Designing a nanobody against a Desulfitibacter DUF4911 protein

The target is a DUF4911 domain-containing protein from Desulfitibacter, possibly one domain of it: MNFDKEISILVKVATSEIDFLNKILEGYEGTALVTTENPQEGLVRLYTALSMKTMLLELLQKLPREVKVIDITE

The starting nanobody, numbered sequentially along its chain: QVQLVESGGGLVQAGGSLRLSCAASGFTGSIGAMGWYRQAPGKEREFVAAINSYVDITYYADSVKGRFTISRDNAKNTVYLQMNSLKPEDTAVYYCAVTESISPLRSEYYKYWGQGTQVTVSS

Predicted complex (target, then binder):
Amino acid sequence: MNFDKEISILVKVATSEIDFLNKILEGYEGTALVTTENPQEGLVRLYTALSMKTMLLELLQKLPREVKVIDITE
Amino acid sequence: QVQLVESGGGLVQAGGSLRLSCAASGFTGSIGAMGWYRQAPGKEREFVAAINSYVDITYYADSVKGRFTISRDNAKNTVYLQMNSLKPEDTAVYYCAVTESISPLRSEYYKYWGQGTQVTVSS
Repeated sequence: MNFDKEISILVKVATSEIDFLNKILEGYEGTALVTTENPQEGLVRLYTALSMKTMLLELLQKLPREVKVIDITE
Repeated sequence: QVQLVESGGGLVQAGGSLRLSCAASGFTGSIGAMGWYRQAPGKEREFVAAINSYVDITYYADSVKGRFTISRDNAKNTVYLQMNSLKPEDTAVYYCAVTESISPLRSEYYKYWGQGTQVTVSS
């Protein structure tokens, strides 16, 4: 039974960087489920556990690409 | 009409302290990070300190580590720079900057800049 609350983080990246973001996050198995919500706007939603929020945000800030956090739904 | 309003600058003797504030308003998107840069006469603008909006990670230029402390109040979209043990070399115009990016160390990501506040440290 998983008691950790699911959250989502909506991010915006350049549309050319969506595949890069998906591939990077796939390399960190179990950290997040990645869904491209609006590819024309560069909007990608990351689903993760609340306990993983800080680690995921730290990963995003270290990427060699500009990532904007649009919304965090807890 | 994003606005950044710096305050807290002034004249102070070496060894003294100042606290700078920067209030951000008019943002329709999220603030990813806030930071301080400074520019002395005849020099290029240089990084001083930055803070991420989403995690409590702070960054400092080596020249200010241990003397300056950056902090934020997310409810007010305000960032502060506490400057202790001031030196004449700290004399500069201090600029507040805001980026929508989560990455606080890339100056090219900072799209919004204040007008600056003068800090003068006399010997």

All structures and binding effects here are computed predictions, not measurements.

How does the I57T candidate stack up against the starting nanobody on binding?

Prediction: Ahead of it, so it becomes the current lead. In the binder's CDR2, I57 rests against E58 on a target helix, whereas T57 only grazes target Q61. The contacts do not explain the gain, though a small polar side chain may suit these polar neighbors better.

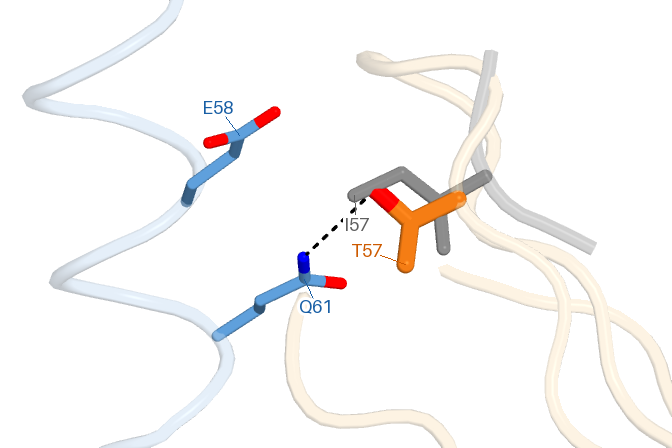
I57T near target E58 and Q61, with the old side chain gray, the new one orange and target residues blue. Only one of the repeated predictions is pictured each time, with dashes for its possible hydrogen bonds; a bond that most other predictions lack is treated as absent in the text.

Does Y54S outperform the current lead at binding?

Prediction: No, it underperforms badly. The binder's Y54, in CDR2, covers a hydrophobic patch formed by target L57, V69 and I72. With serine, no reliable bound structure emerges, probably because so small and polar a side chain cannot cover that patch.

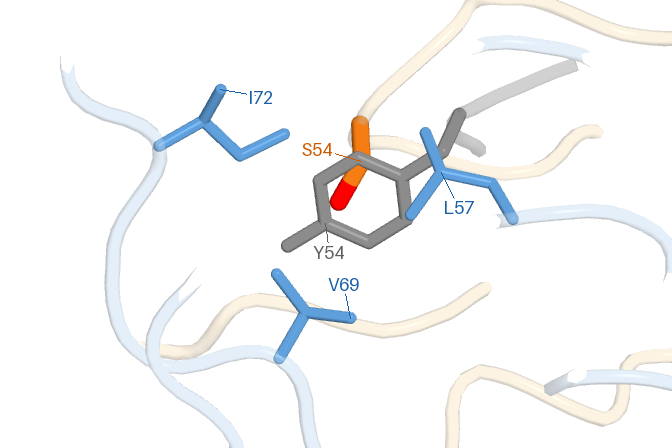
Y54S with target L57, V69 and I72.

Are Y54P and Y109R together expected to strengthen or weaken binding?

Prediction: They weaken it greatly, leaving the binding mode uncertain. The binder gives up both the ring on the hydrophobic patch and its CDR3 residue Y109, which lies against target R65 and E66 and hydrogen-bonds to the E66 backbone. Either loss could be responsible.

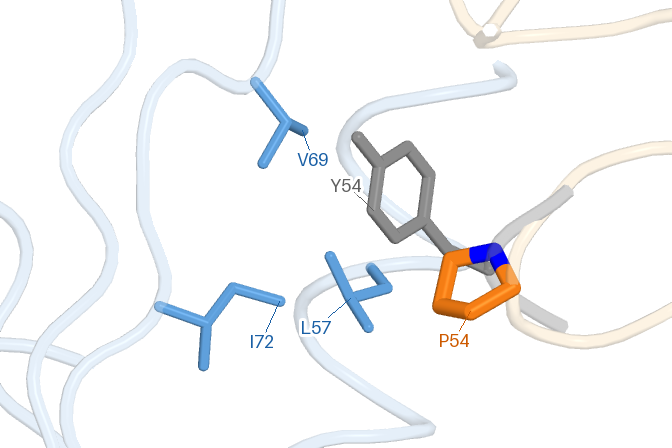
Y54P, overlaid on the earlier design's pose, with target L57, V69 and I72.

What does Y109P do to binding?

Prediction: It impairs binding severely, and no convincing complex forms. Proline cannot match the tyrosine's reach along the target loop at R65 and E66, and it also constrains the binder's backbone. Lost contact or a distorted CDR3 could account for the result.

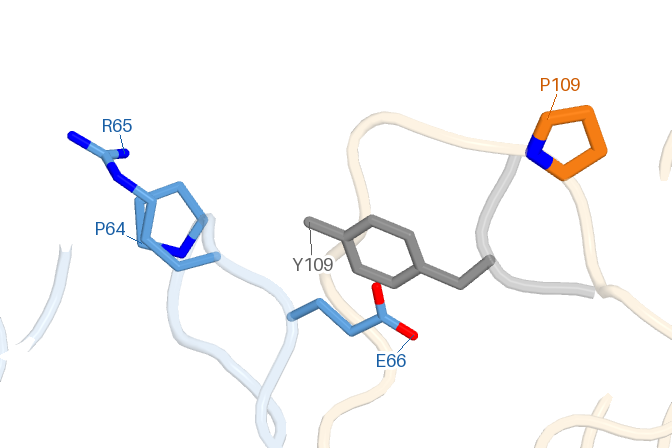
Y109P, superimposed on the earlier pose, with target P64, R65 and E66.

Is the combined effect of Y54H, Y59F and E100I on affinity enhancing, neutral or detrimental?

Prediction: Strongly detrimental, with no dependable placement on the target. Histidine brings a smaller, more polar ring to the hydrophobic patch. Phenylalanine lacks the hydroxyl that lets binder Y59 bond to target Q61, and isoleucine cannot reproduce binder E100's salt bridge to target K68. Their separate costs are unknown.

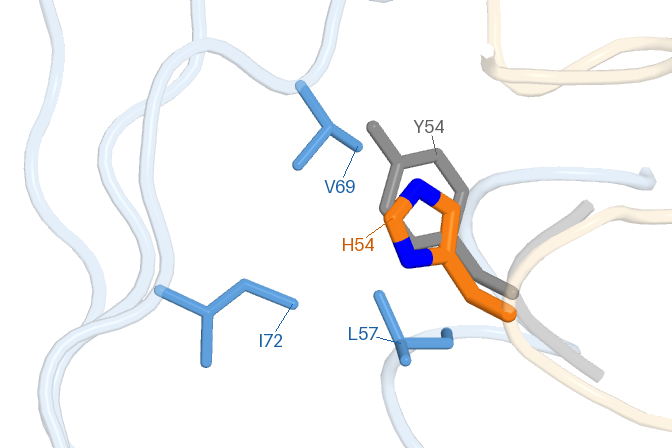
Y54H with target L57, V69 and I72.

Do N52W, V55P and S103R push affinity up or down?

Prediction: Far down, and the binder's position becomes uncertain. In the current lead, binder N52 and S103 hydrogen-bond to target Q61, the latter to its backbone, while V55 leans on target E58. Two much larger side chains may crowd this spot, and proline may bend CDR2.

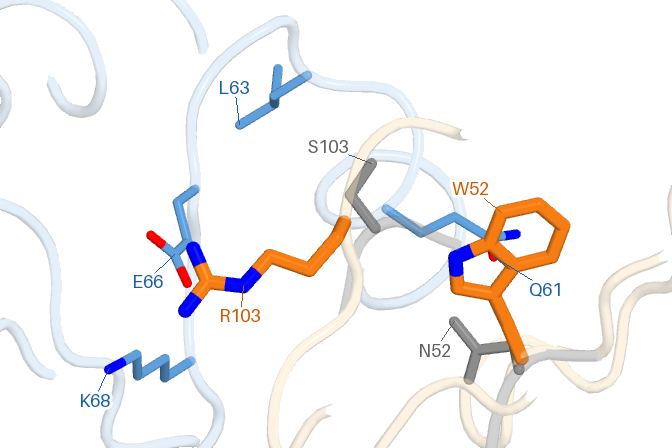
S103R and N52W, laid onto the earlier pose, with target Q61, L63, E66 and K68.

How does the candidate with S30Y, Y59H and R106L compare with the current lead?

Prediction: Roughly level, so the lead stays. In CDR1, binder S30 only brushes target V69, while Y30 settles against V69 and I70. Binder L106 lies against target R65, where the arginine just grazed P64. However, H59 loses the hydrogen bond to target Q61, and binder S101 and Y109 lose their bonds to the target backbone. Gains and losses plausibly cancel.

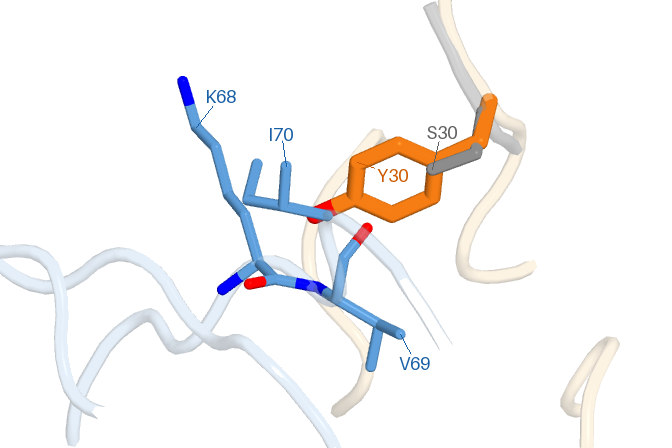
S30Y with target K68, V69 and I70.

Does S30D outperform the current lead?

Prediction: No, they perform alike, and the change is dropped. The binder's serine skims target V69, and aspartate skims V69 and I70, hydrophobic residues that offer its charge no partner. A little extra CDR3 contact with target Q61 and P64 brings no evident benefit.

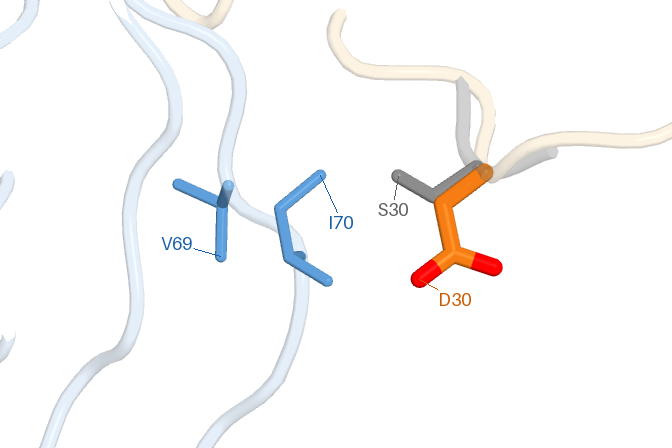
S30D with target V69 and I70.

Are V55H, Y59N and S103L expected to strengthen or weaken binding?

Prediction: They weaken it sharply, and no trustworthy complex results. Histidine replaces the binder valine beside target E58. Asparagine may be too short to preserve Y59's bond to target Q61, and leucine has no polar group to replace S103's bond to the Q61 backbone.

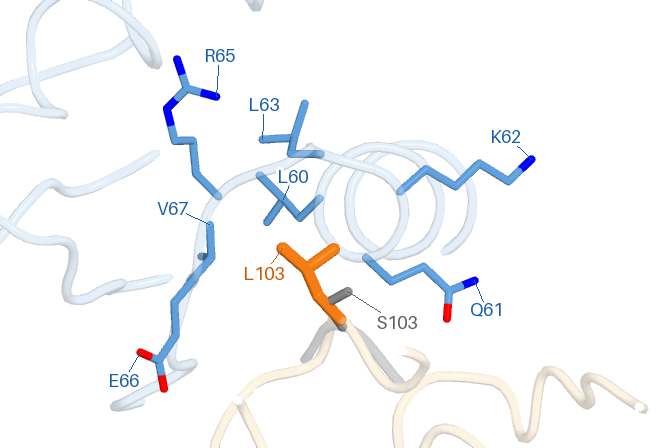
S103L, placed on the earlier pose, with the target stretch around Q61 and E66.

What do T57I, I102V and Y109F do to binding?

Prediction: They impair it heavily, leaving no clear binding mode. The first undoes the earlier gain, and the last removes the hydroxyl near target E66. Binder I102, in CDR3, nestles between a target helix and strand, touching L57, L60, Q61, V67 and V69 and pairing backbones with V67. Valine may underfill that pocket, though this candidate does not isolate it.

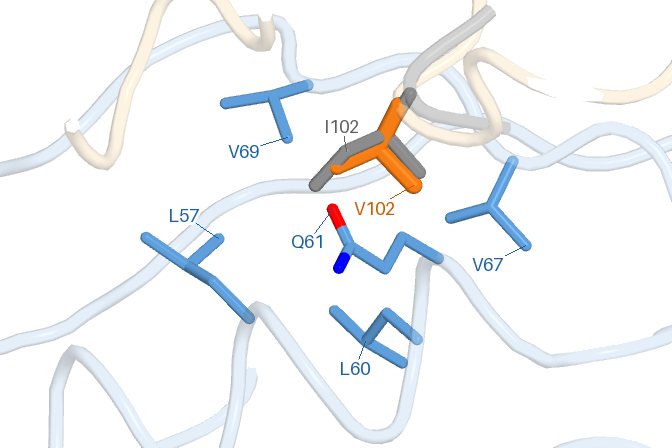
I102V with target L57, L60, Q61, V67 and V69.

Are S30P, N52I and I102A together enhancing, neutral or detrimental for affinity?

Prediction: Highly detrimental, with no credible docked structure. Alanine would leave much of the pocket around binder I102 empty, and isoleucine cannot make N52's side-chain bond to target Q61. Both seem likelier causes than losing S30's faint contact with target V69, although proline could also reshape CDR1.

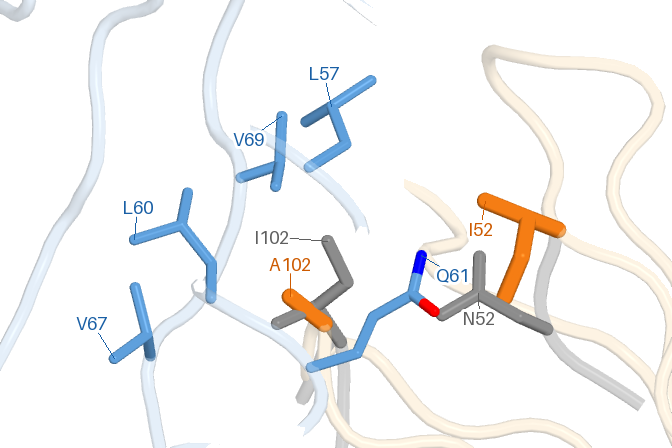
I102A and N52I with target L57, L60, Q61, V67 and V69.

Do V55L and S103N move affinity up or down?

Prediction: Up, and both join the current lead. Binder V55 touches target E58, while the longer leucine also reaches L57, plausibly burying more hydrophobic surface. N103 keeps the serine's bond to the target Q61 backbone, and binder P104 now rests on Q61. The pair gains despite losing the binder's S101 bond to target V67 and Y109 contact with target R65.

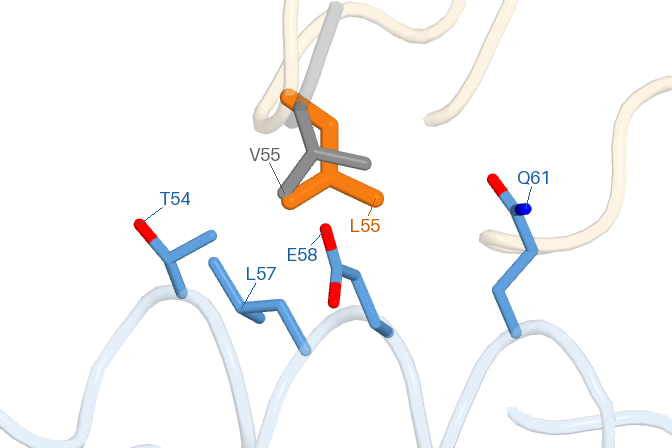
V55L with target T54, L57, E58 and Q61.

How does the candidate with S30L, Y54F and S107E stack up against the current lead?

Prediction: Ahead of it, and all three changes carry forward. Binder S30, which in the lead bonds to the target V69 backbone, gives way to a leucine lying against V69 and I70. F54 keeps the tyrosine's contacts with target V69 and I72, suggesting the hydroxyl is dispensable. Binder position 107 makes no lasting contact before or after. A better hydrophobic match to the strand may explain the gain, but no single change can be credited.

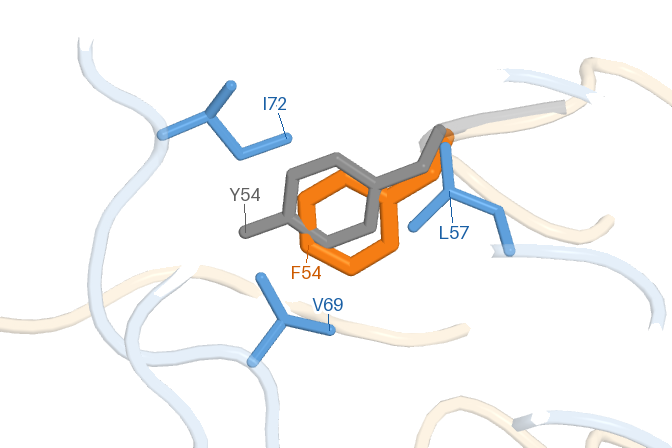
Y54F with target L57, V69 and I72.

Does the candidate with L30R and Y109F outperform the current lead?

Prediction: No, they perform alike, and the lead stands. Binder R30 trades leucine's contact with target V69 and I70 for a bond to the I70 backbone and a salt bridge with D71. F109 loses the bond to the target E66 backbone but lies against R65 and E66. These exchanges appear to balance.

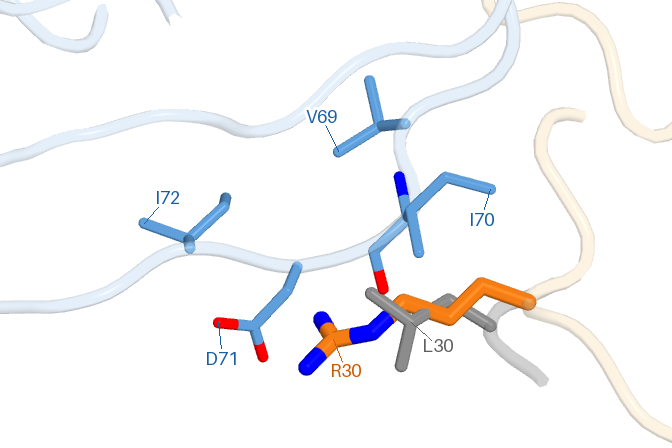
L30R with target V69, I70, D71 and I72.

Is N103G expected to strengthen or weaken binding?

Prediction: It weakens it. Binder N103 hydrogen-bonds to the target Q61 backbone, whereas glycine hardly reaches Q61, and neighboring P104 loses its contact too. Binder S101 regains its bond to the target V67 backbone, apparently too little to compensate. A small polar side chain seems useful at 103.

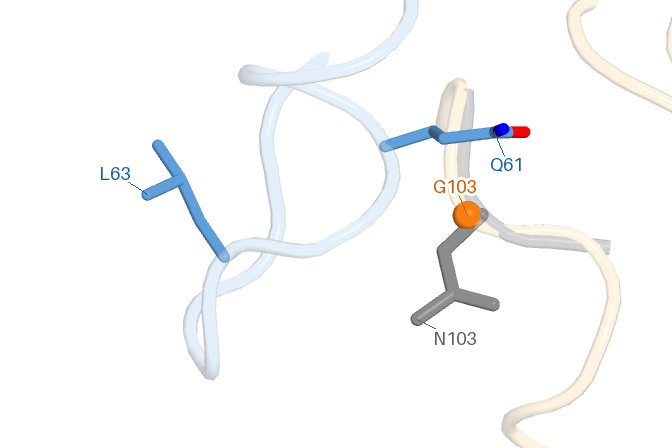
N103G with target Q61 and L63.

What do Y59E, S101K and Y109R do to binding?

Prediction: They impair it greatly, and the complex cannot be modelled with confidence. Charged side chains replace binder Y59, which bonds to target Q61, and S101 and Y109, which flank target E66. The new positive charges might seem to suit E66, but target R65 and K68 are nearby, and two aromatic rings are lost.

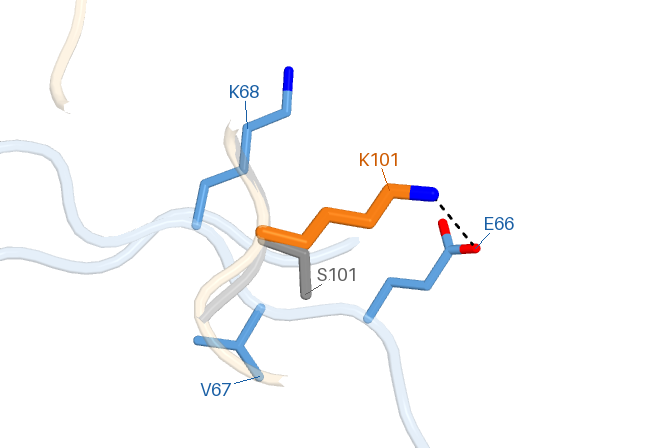
S101K with target E66, V67 and K68.

Are L30W, I102Q and P104L together enhancing, neutral or detrimental for affinity?

Prediction: Strongly detrimental. Binder W30 shifts from leucine's site on target V69 and I70 to span I70, D71 and I72, bonding to the I70 backbone. L104 touches target Q61 as proline did. Binder Q102 keeps the backbone pairing with target V67 but rests only on L60 and V69. A polar amide in this hydrophobic pocket is the likeliest cause, despite added contacts elsewhere.

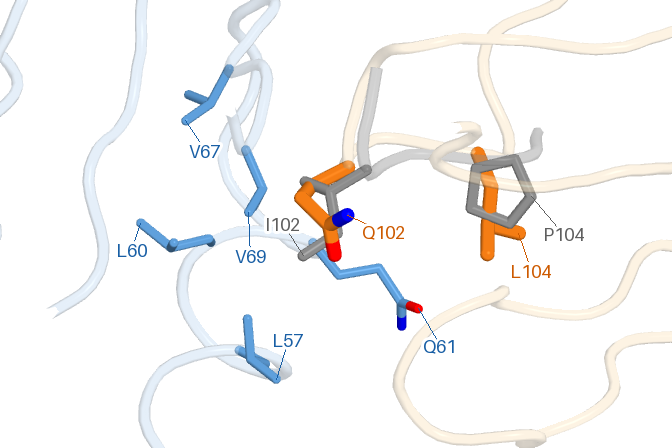
I102Q and P104L with target L57, L60, Q61, V67 and V69.

Do F54S, L55W and S101M push affinity up or down?

Prediction: Far down, with no reliable bound arrangement. Serine removes the binder's ring from target V69 and I72, a loss that was costly alone. Tryptophan may also be too bulky where L55 meets target T54, L57 and E58, and methionine may crowd target E66.

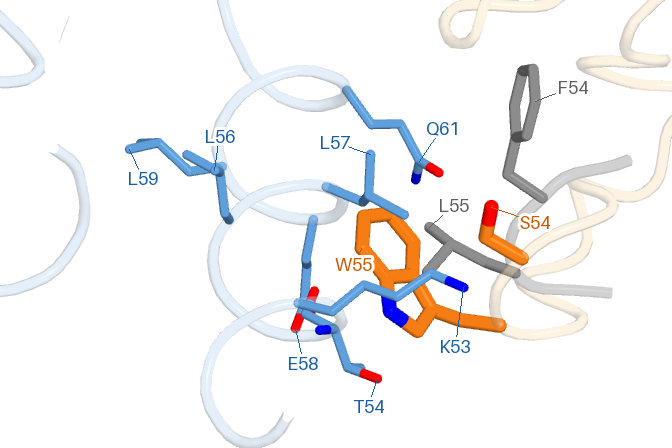
L55W and F54S with the target helix around T54, L57 and E58.

Which design comes out best overall?

Prediction: The one carrying S30L, Y54F, V55L, I57T, S103N and S107E. It has a confidently modelled interface and is expected to bind far better than the start.

Its sequence: QVQLVESGGGLVQAGGSLRLSCAASGFTGLIGAMGWYRQAPGKEREFVAAINSFLDTTYYADSVKGRFTISRDNAKNTVYLQMNSLKPEDTAVYYCAVTESINPLREEYYKYWGQGTQVTVSS

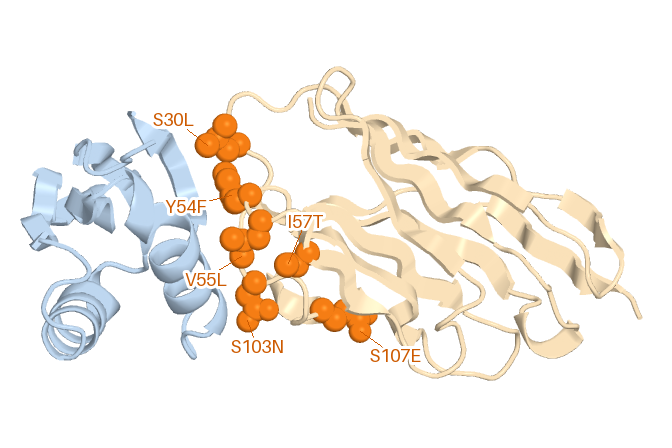
The final complex, with the target pale blue, the binder pale orange and side chains that differ from the start as orange spheres.

What does this target want from a binder?

The predictions favor hydrophobic cover between the target's helix and strand: binder I102 in the pocket, its backbone paired with target V67, phenylalanine or tyrosine at 54, and leucine at 55. Binder position 30 is more tolerant, with leucine or arginine both workable, and threonine is preferred to isoleucine at 57.

Around this core, they favor binder N52, Y59 and N103 hydrogen-bonding to target Q61, binder E100 pairing with target K68, and a small residue at 101 with an aromatic ring at 109 beside target E66. They disfavor smaller or more polar side chains at 54 and 102, glycine at 103 and proline at 109. Much of this, including everything about 102, rests on combined changes, so those individual preferences remain inferences.